Shaping a nanobody against a bacterial PqqD family protein

The target is a bacterial PqqD family protein: MATPARIATDTTLTISSDAVSTSTPGETVILDPASGKYFGLDGVGTRVWELLQTAPTYGTVVATIVDEYDVDADTCERDVRALLVDLRDRGLVRFEGESA

The starting nanobody, numbered sequentially along its chain: QVQLVESGGGLVQAGGSLRLSCAASGRTISNYIVAWFRQAPGKEREFVAAVIRSGGTMYADSVKGRFTISRDNAKNTVFLQMNSLKPEDTAVYYCAAARWDGRGYFSADDGYWGQGTQVTVSS

Predicted structure:
């Protein structure tokens, strides 16, 4: 029973340079070219991926989504964190300041 | 339930062009991600290009600027226009279609695949 790791509010989030993706409103598909495997996002996940293009902080991403989608802040933070941890575990996003 | 048939492959000189077609039958593929993969002898299969259901496209770095994927939903067909062909583009090209329902992880291997069409680029 794994829960998403906490992410510090000032953690900078960067997209892996190896990922290939395309987005249209409400839909994003990300591809790992080495494996040929896809990761699909809709709705809020697409917006999160758009925000990641500017290497934002975690706090900025959460605040933006809470504002734009008028959702409960605690639920939003949990869902965004779970998504970001999943993307990191797949090598698609890097949390700045992580050491090996 | 979905059959994919590739066509348009053949022999072409370096610098030339080919247009591949991936015609689908059995079900409309307008809600599918459709991709081209290729495999040269002795090499692992590699991603070439994909088009998602909403029209977005993505390309492998090795073909970007030279290849264009497009979809014609009225014809239930996806095309790969290949320009400025190089000997290293020589491979069997496969069309693959996978339905994606909104979010999450999925693999082209779990979808439908065509039989492949040979592209040979002579130097």
């Amino acid at each position: 029973m794994a829960t998403p790791a906490r992410i510090a509010t000032d953690t900078t989030l960067t997209i892996s340079s190896d990922a290939v993706s395309t987005s249209t409103p409400g839909e994003t598909v990300i591809l790992d070219p080495a494996s040929g495997k896809y990761f699909g996002l809709d709705g809020v996940g697409t917006r999160v991926w758009e925000l990641l293009q500017t290497a934002p902080t975690y706090g900025t991403v959460v605040a933006t989504i809470v504002d734009e989608y008028d959702v409960d802040a605690d639920t939003c933070e949990r869902d965004v964190r779970a998504l970001l941890v999943d993307l990191r575990d797949r090598g698609l996003v890097r949390f700045e300041g992580e050491s090996a | 339930q979905v059959q994919l048939v590739e066509s348009g492959g053949g022999l072409v000189q370096a610098g030339g062009s080919l247009r591949l077609s991936c015609a689908a039958s059995g079900r409309t593929i307008s809600n599918y991600i459709v991709a081209w993969f290729r495999q040269a002898p002795g090499k692992e299969r590699e991603f070439v290009a994909a088009v998602i259901r909403s029209g977005g496209t993505m390309y492998a770095d090795s073909v970007k600027g030279r290849f264009t994927i497009s979809r014609d939903n009225a014809k239930n067909t996806v095309f790969l226009q290949m320009n400025s062909l190089k000997p290293e583009d020589t491979a069997v090209y496969y069309c693959a279609a996978a339905r994606w329902d909104g979010r999450g992880y999925f693999s082209a291997d779990d979808g439908y695949w065509g039989q492949g069409t040979q592209v040979t680029v002579s130097s």

All structures and binding effects described here come from computational prediction, and none has been measured.

What happens when the first step makes G104K, Y105W and A108M in the nanobody's CDR3? Prediction: affinity decreases, so the starting design remains the parent, the best design so far. Lys104 keeps the backbone hydrogen bond to target Gly40 and adds a salt bridge to target Asp86. Trp105 reaches target Tyr38 and Leu92, and Met108 settles against Tyr38. However, the old tyrosine's hydrogen bond to target Lys37 disappears, as does some CDR2 packing. These losses may outweigh the added contacts.

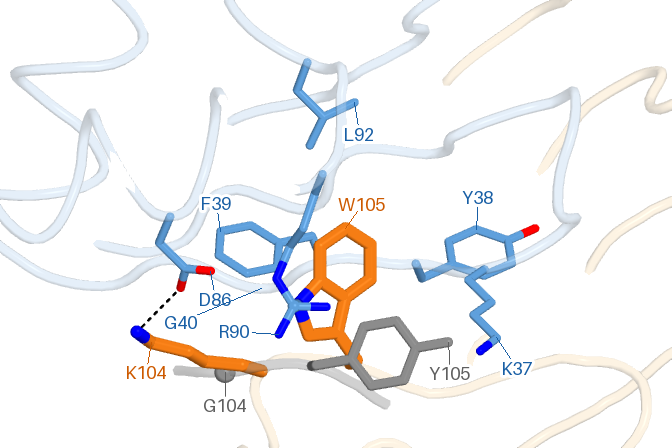
Y105W and G104K, with old side chains in gray, new ones in orange, and target residues including Lys37, Gly40 and Asp86 in blue. In every panel, a dashed line is a polar contact in that particular model; the discussion ignores those that don't recur across predictions.

How does Y105E fare on its own? Prediction: affinity increases, and this design becomes the parent. Binder Tyr105 lay against target Lys37, Phe39 and Arg90, with a hydrogen bond to the lysine. Glutamate still packs against Lys37 and Phe39 but forms salt bridges to both Lys37 and Arg90. A negative charge between two positive side chains is the likely source of the gain, though packing also shifts around binder Trp100.

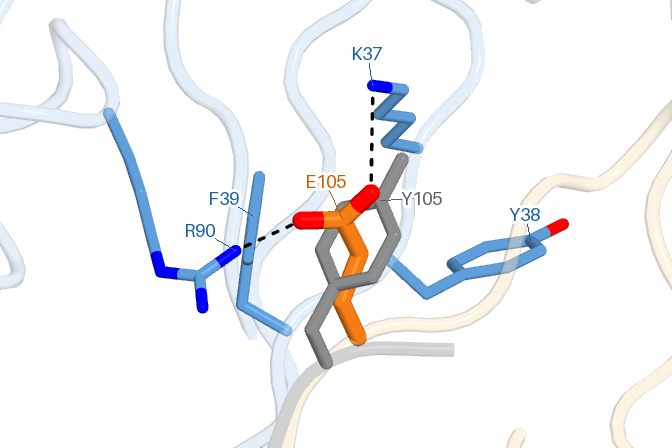
Y105E with target Lys37, Tyr38, Phe39 and Arg90.

What does A98N do near the start of CDR3? Prediction: affinity is essentially unchanged, and the mutation is set aside. Binder Ala98 has no stable contact with the target, and the longer asparagine only grazes target Tyr38. Binder Met58 and Ala108 lose some packing, with no evident cost.

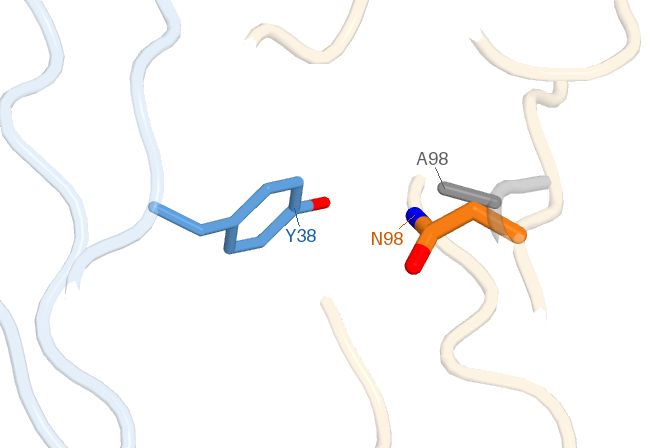
A98N beside target Tyr38.

And I33L, in CDR1? Prediction: binding stays about level, so the parent is retained. Isoleucine and leucine are hydrophobic side chains of the same size, and each rests against target Tyr38. The ring seems to accept either shape.

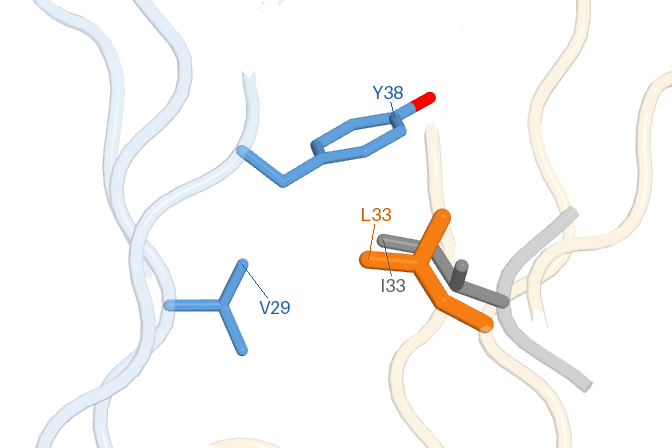
I33L with target Val29 and Tyr38.

What comes of pairing R53L in CDR2 with A108N in CDR3? Prediction: the pair weakens binding and is dropped. Leucine cannot replace the salt bridge from binder Arg53 to target Glu27, and neighboring Ser54 loses its hydrogen bond to that glutamate too. Asn108 gains a hydrogen bond to target Tyr38 but lacks alanine's backbone bond to target Gly36. Leaving Glu27 with fewer polar partners is a plausible cost, although either mutation could be responsible.

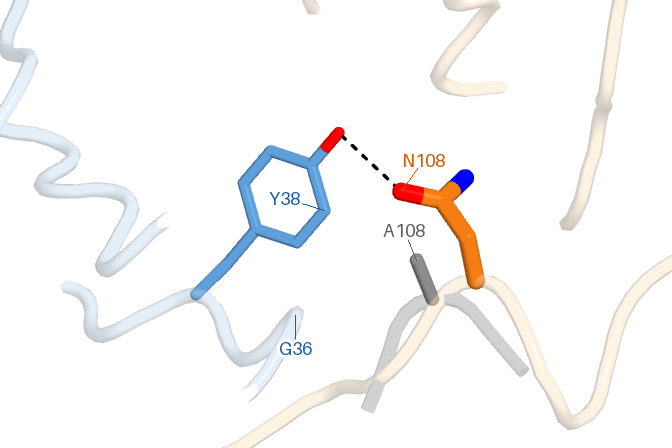
A108N with target Gly36 and Tyr38.

What if I33L and A98N return, this time with R103P in CDR3? Prediction: affinity increases, and all three enter the parent. Leu33 now touches target Val29 as well as Tyr38, while Asn98 still only brushes Tyr38. Pro103 packs against target Asp42, giving up the arginine's salt bridge to it. Proline restricts the backbone and may help hold the loop in its binding shape. Since the other two mutations are neutral singly, R103P is a tempting explanation, but it is never tested alone and the three may cooperate.

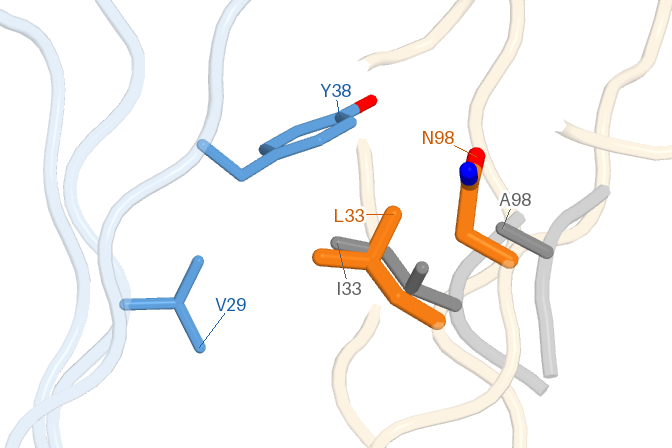
I33L and A98N with target Val29 and Tyr38.

How does the target respond to S54R in CDR2? Prediction: there is no appreciable change in affinity, and the parent stands. Binder Ser54 hydrogen bonds to target Thr24 and Glu27. Arginine stays against Thr24 but exchanges those bonds for a salt bridge to Glu27, while binder Ile52 loses contact with the glutamate. It looks like an even trade.

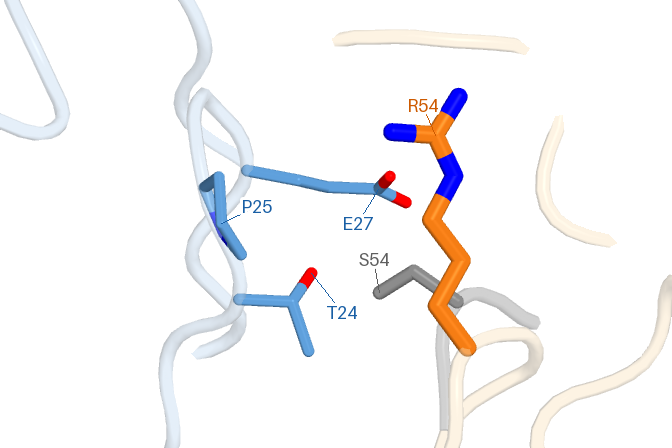
S54R with target Thr24, Pro25 and Glu27.

What about S54T together with W100Y in CDR3? Prediction: these mutations strengthen binding, and both are carried forward. Threonine retains serine's hydroxyl and its hydrogen bonds to target Thr24 and Glu27. Tyr100 packs against target Glu27 and Val29 as the tryptophan did, loses touch with target Gly40, and adds a hydrogen bond to Glu27. Binder Pro103 also gains contact with target Leu41. The extra polar bond and the proline's closer fit may both help, though this step cannot separate the two mutations.

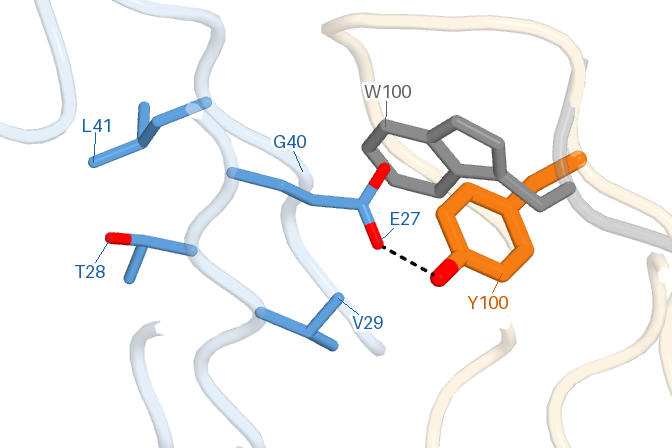
W100Y with target Glu27, Val29, Gly40 and Leu41.

Where does G56T in CDR2 lead when combined with F106Y and S107D in CDR3? Prediction: affinity decreases sharply, and none is kept. Where the old residues hardly reached the target, Thr56 hydrogen bonds to target Thr22 and Asp107 forms a salt bridge to target Lys37. Tyr106 preserves phenylalanine's packing and backbone bond with target Tyr38. Yet binder Thr54 loses its hydrogen bonds to target Thr24 and Glu27. Replacing the nearby glycine may disturb the CDR2 turn, but the contacts do not fully explain so large a drop.

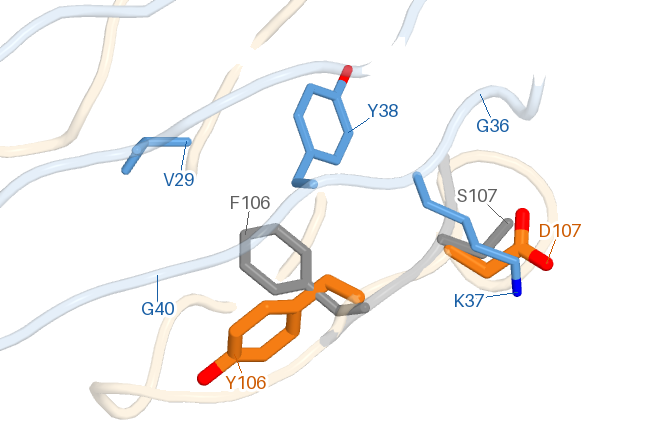
F106Y and S107D with target Gly36, Lys37 and Tyr38.

What is the effect of G55Q in CDR2 plus Y100R? Prediction: binding weakens, leaving the parent in place. Gln55, like the glycine, only skims target Thr24. Arg100 forms salt bridges to target Glu27 and Asp42 but gives up the tyrosine's packing on target Val29, and binder Pro103 slips off target Leu41. Exposed salt bridges may be poor compensation for hydrophobic contact, or the turn may need its glycine.

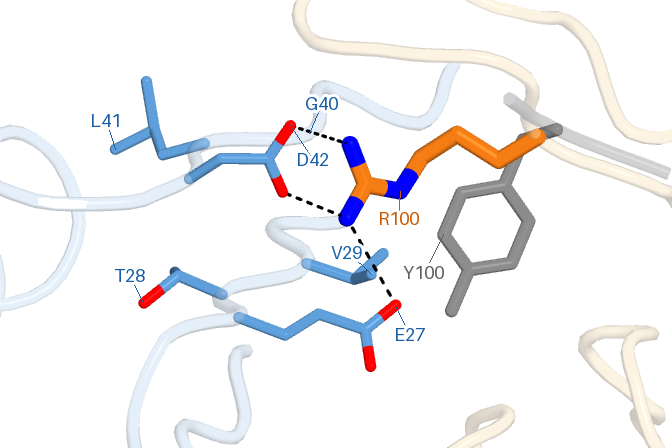
Y100R with target Glu27, Val29 and Asp42.

Suppose T54N, M58D and F106S are made together? Prediction: affinity falls steeply, and the design is discarded. No reliable bound arrangement emerges, so the new contacts cannot be described. In the parent, Thr54 bonds to target Thr24 and Glu27, Met58 spreads across target Val20, Ser21, Thr22, Leu31 and Tyr38, and Phe106 also leans on Tyr38. Swapping two large hydrophobic residues for small polar ones, one of them charged, probably removes much of the interface's core.

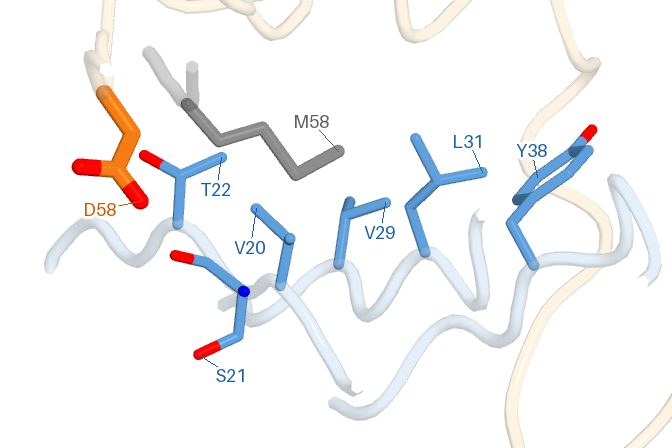
M58D with target residues including Val20, Leu31 and Tyr38.

How do I52L in CDR2 and G104N in CDR3 compare with the parent? Prediction: they weaken binding greatly and are not adopted. Leu52 keeps isoleucine's contacts with target Thr22 and Val29 but misses Glu27. Asn104 retains the backbone bond to target Gly40, while binder Pro103 loses target Leu41. These are modest changes for such a large effect. The loop may rely on backbone angles that glycine adopts most easily, or position 52 may need isoleucine's particular branching.

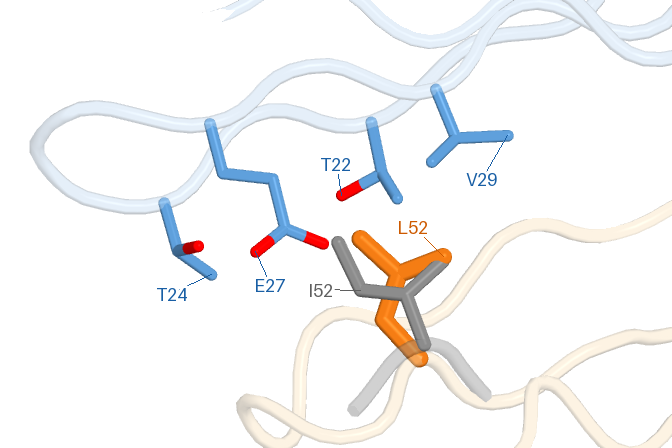
I52L with target Thr22, Thr24, Glu27 and Val29.

What follows from putting Y100K, G102K and F106R into CDR3? Prediction: affinity decreases markedly, so the parent is kept. The nanobody shifts on the target. Lys100 forms a salt bridge to target Glu27 but leaves Val29, and Lys102 makes only glancing contact, as the glycine did. Arg106 abandons target Tyr38, bonds to the backbone of target Asp89 and sits close to the like charge of target Arg90. Binder Arg53 also loses its salt bridge to Glu27. Lost aromatic packing and charge repulsion probably both contribute.

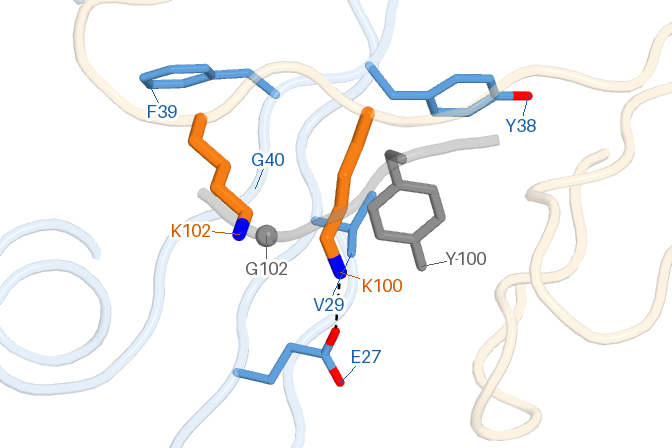
Y100K and G102K with target Glu27, Val29, Tyr38 and Gly40, the old binder overlaid on the new pose.

What do A35L, R53S and P103K, one in each CDR, do together? Prediction: the result is much weaker binding, and all three are rejected. Leu35 loses even alanine's faint contact with target Tyr38, and Ser53 gives up the salt bridge to target Glu27. Lys103 pairs with target Asp42 but lacks proline's contact with Leu41. Binder Met58 also comes away from target Leu31 and Tyr38. One new salt bridge apparently cannot offset losses across the interface.

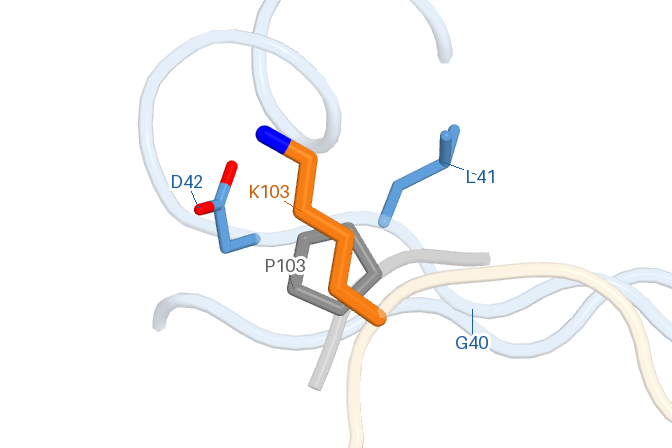
P103K with target Gly40, Leu41 and Asp42.

What if T54S, Y100W and E105Y restore three starting residues? Prediction: affinity decreases, and the parent keeps its own. Ser54 makes the same contacts as threonine, and here Trp100 also hydrogen bonds to target Glu27. Tyr105, however, replaces the salt bridges to target Lys37 and Arg90 with a hydrogen bond to the lysine, and binder Pro103 loses target Leu41. The missing charge is a likely cost, consistent with the earlier step that tests Y105E alone.

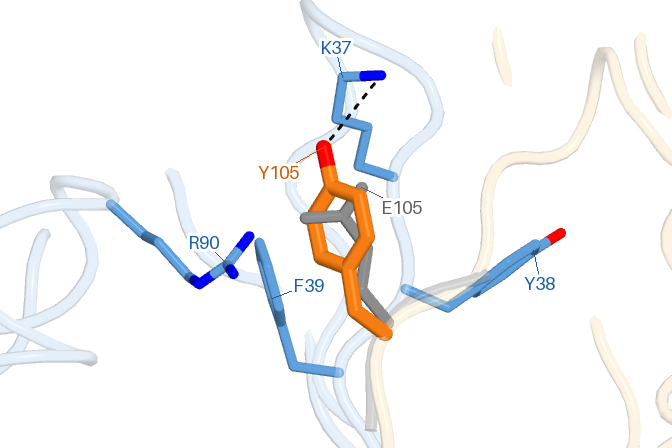
E105Y with target Lys37, Tyr38, Phe39 and Arg90.

How does R53G fare alongside G104A? Prediction: this pair weakens binding and is left out. Gly53 has no side chain to replace arginine's packing and salt bridge with target Glu27. Ala104 keeps the backbone bond to target Gly40, but binder Pro103 again loses target Leu41. Both the missing charge and a slightly altered CDR3 could matter.

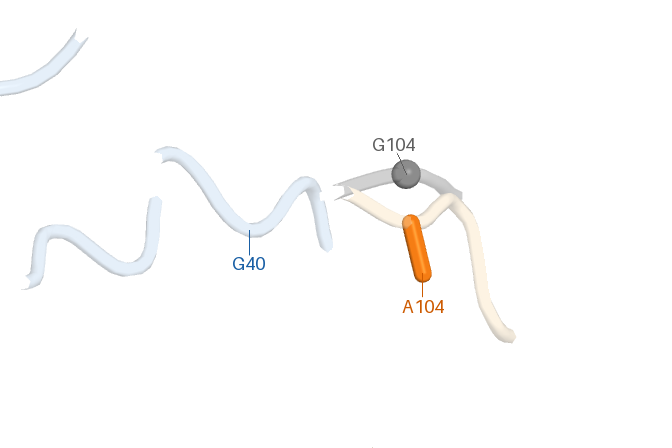
G104A beside target Gly40.

The best design overall carries I33L, S54T, A98N, W100Y, R103P and Y105E. It has a confidently modelled interface and is predicted to bind far more strongly than the starting nanobody.

Its sequence is: QVQLVESGGGLVQAGGSLRLSCAASGRTISNYLVAWFRQAPGKEREFVAAVIRTGGTMYADSVKGRFTISRDNAKNTVFLQMNSLKPEDTAVYYCAANRYDGPGEFSADDGYWGQGTQVTVSS

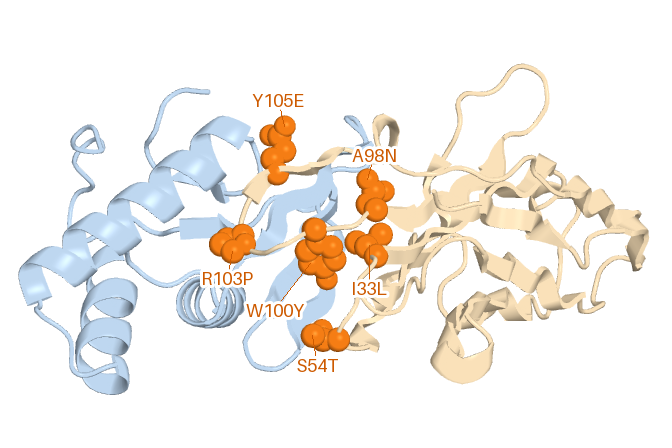
The final complex, with the target in pale blue, the binder in pale orange, and side chains that differ from the start as orange spheres.

The predictions favor a binder that covers the target's exposed strands with hydrophobic side chains and meets the charges around them. The clearest preference is for glutamate at binder position 105, between target Lys37 and Arg90. Target Glu27 is well served by binder Arg53, a small hydroxyl-bearing residue at 54 and an aromatic at 100, where tyrosine also covers target Val29. Binder Leu33, Phe47, Ile52, Met58 and Phe106 supply the packing across target Val29, Leu31 and Tyr38. In CDR3, Pro103 rests on target Leu41 and Asp42, while binder Gly104, Phe106 and Ala108 make backbone hydrogen bonds to target Gly40, Tyr38 and Gly36, respectively.

The predictions disfavor designs that remove Arg53, replace the glycines at binder positions 55, 56 or 104, put small polar residues at 58 and 106, or bring positive charge near target Arg90. These warnings come from combined mutations, so individual blame is uncertain. Across the steps, an added salt bridge is seldom predicted to help when established packing or hydrogen bonds are lost along with it.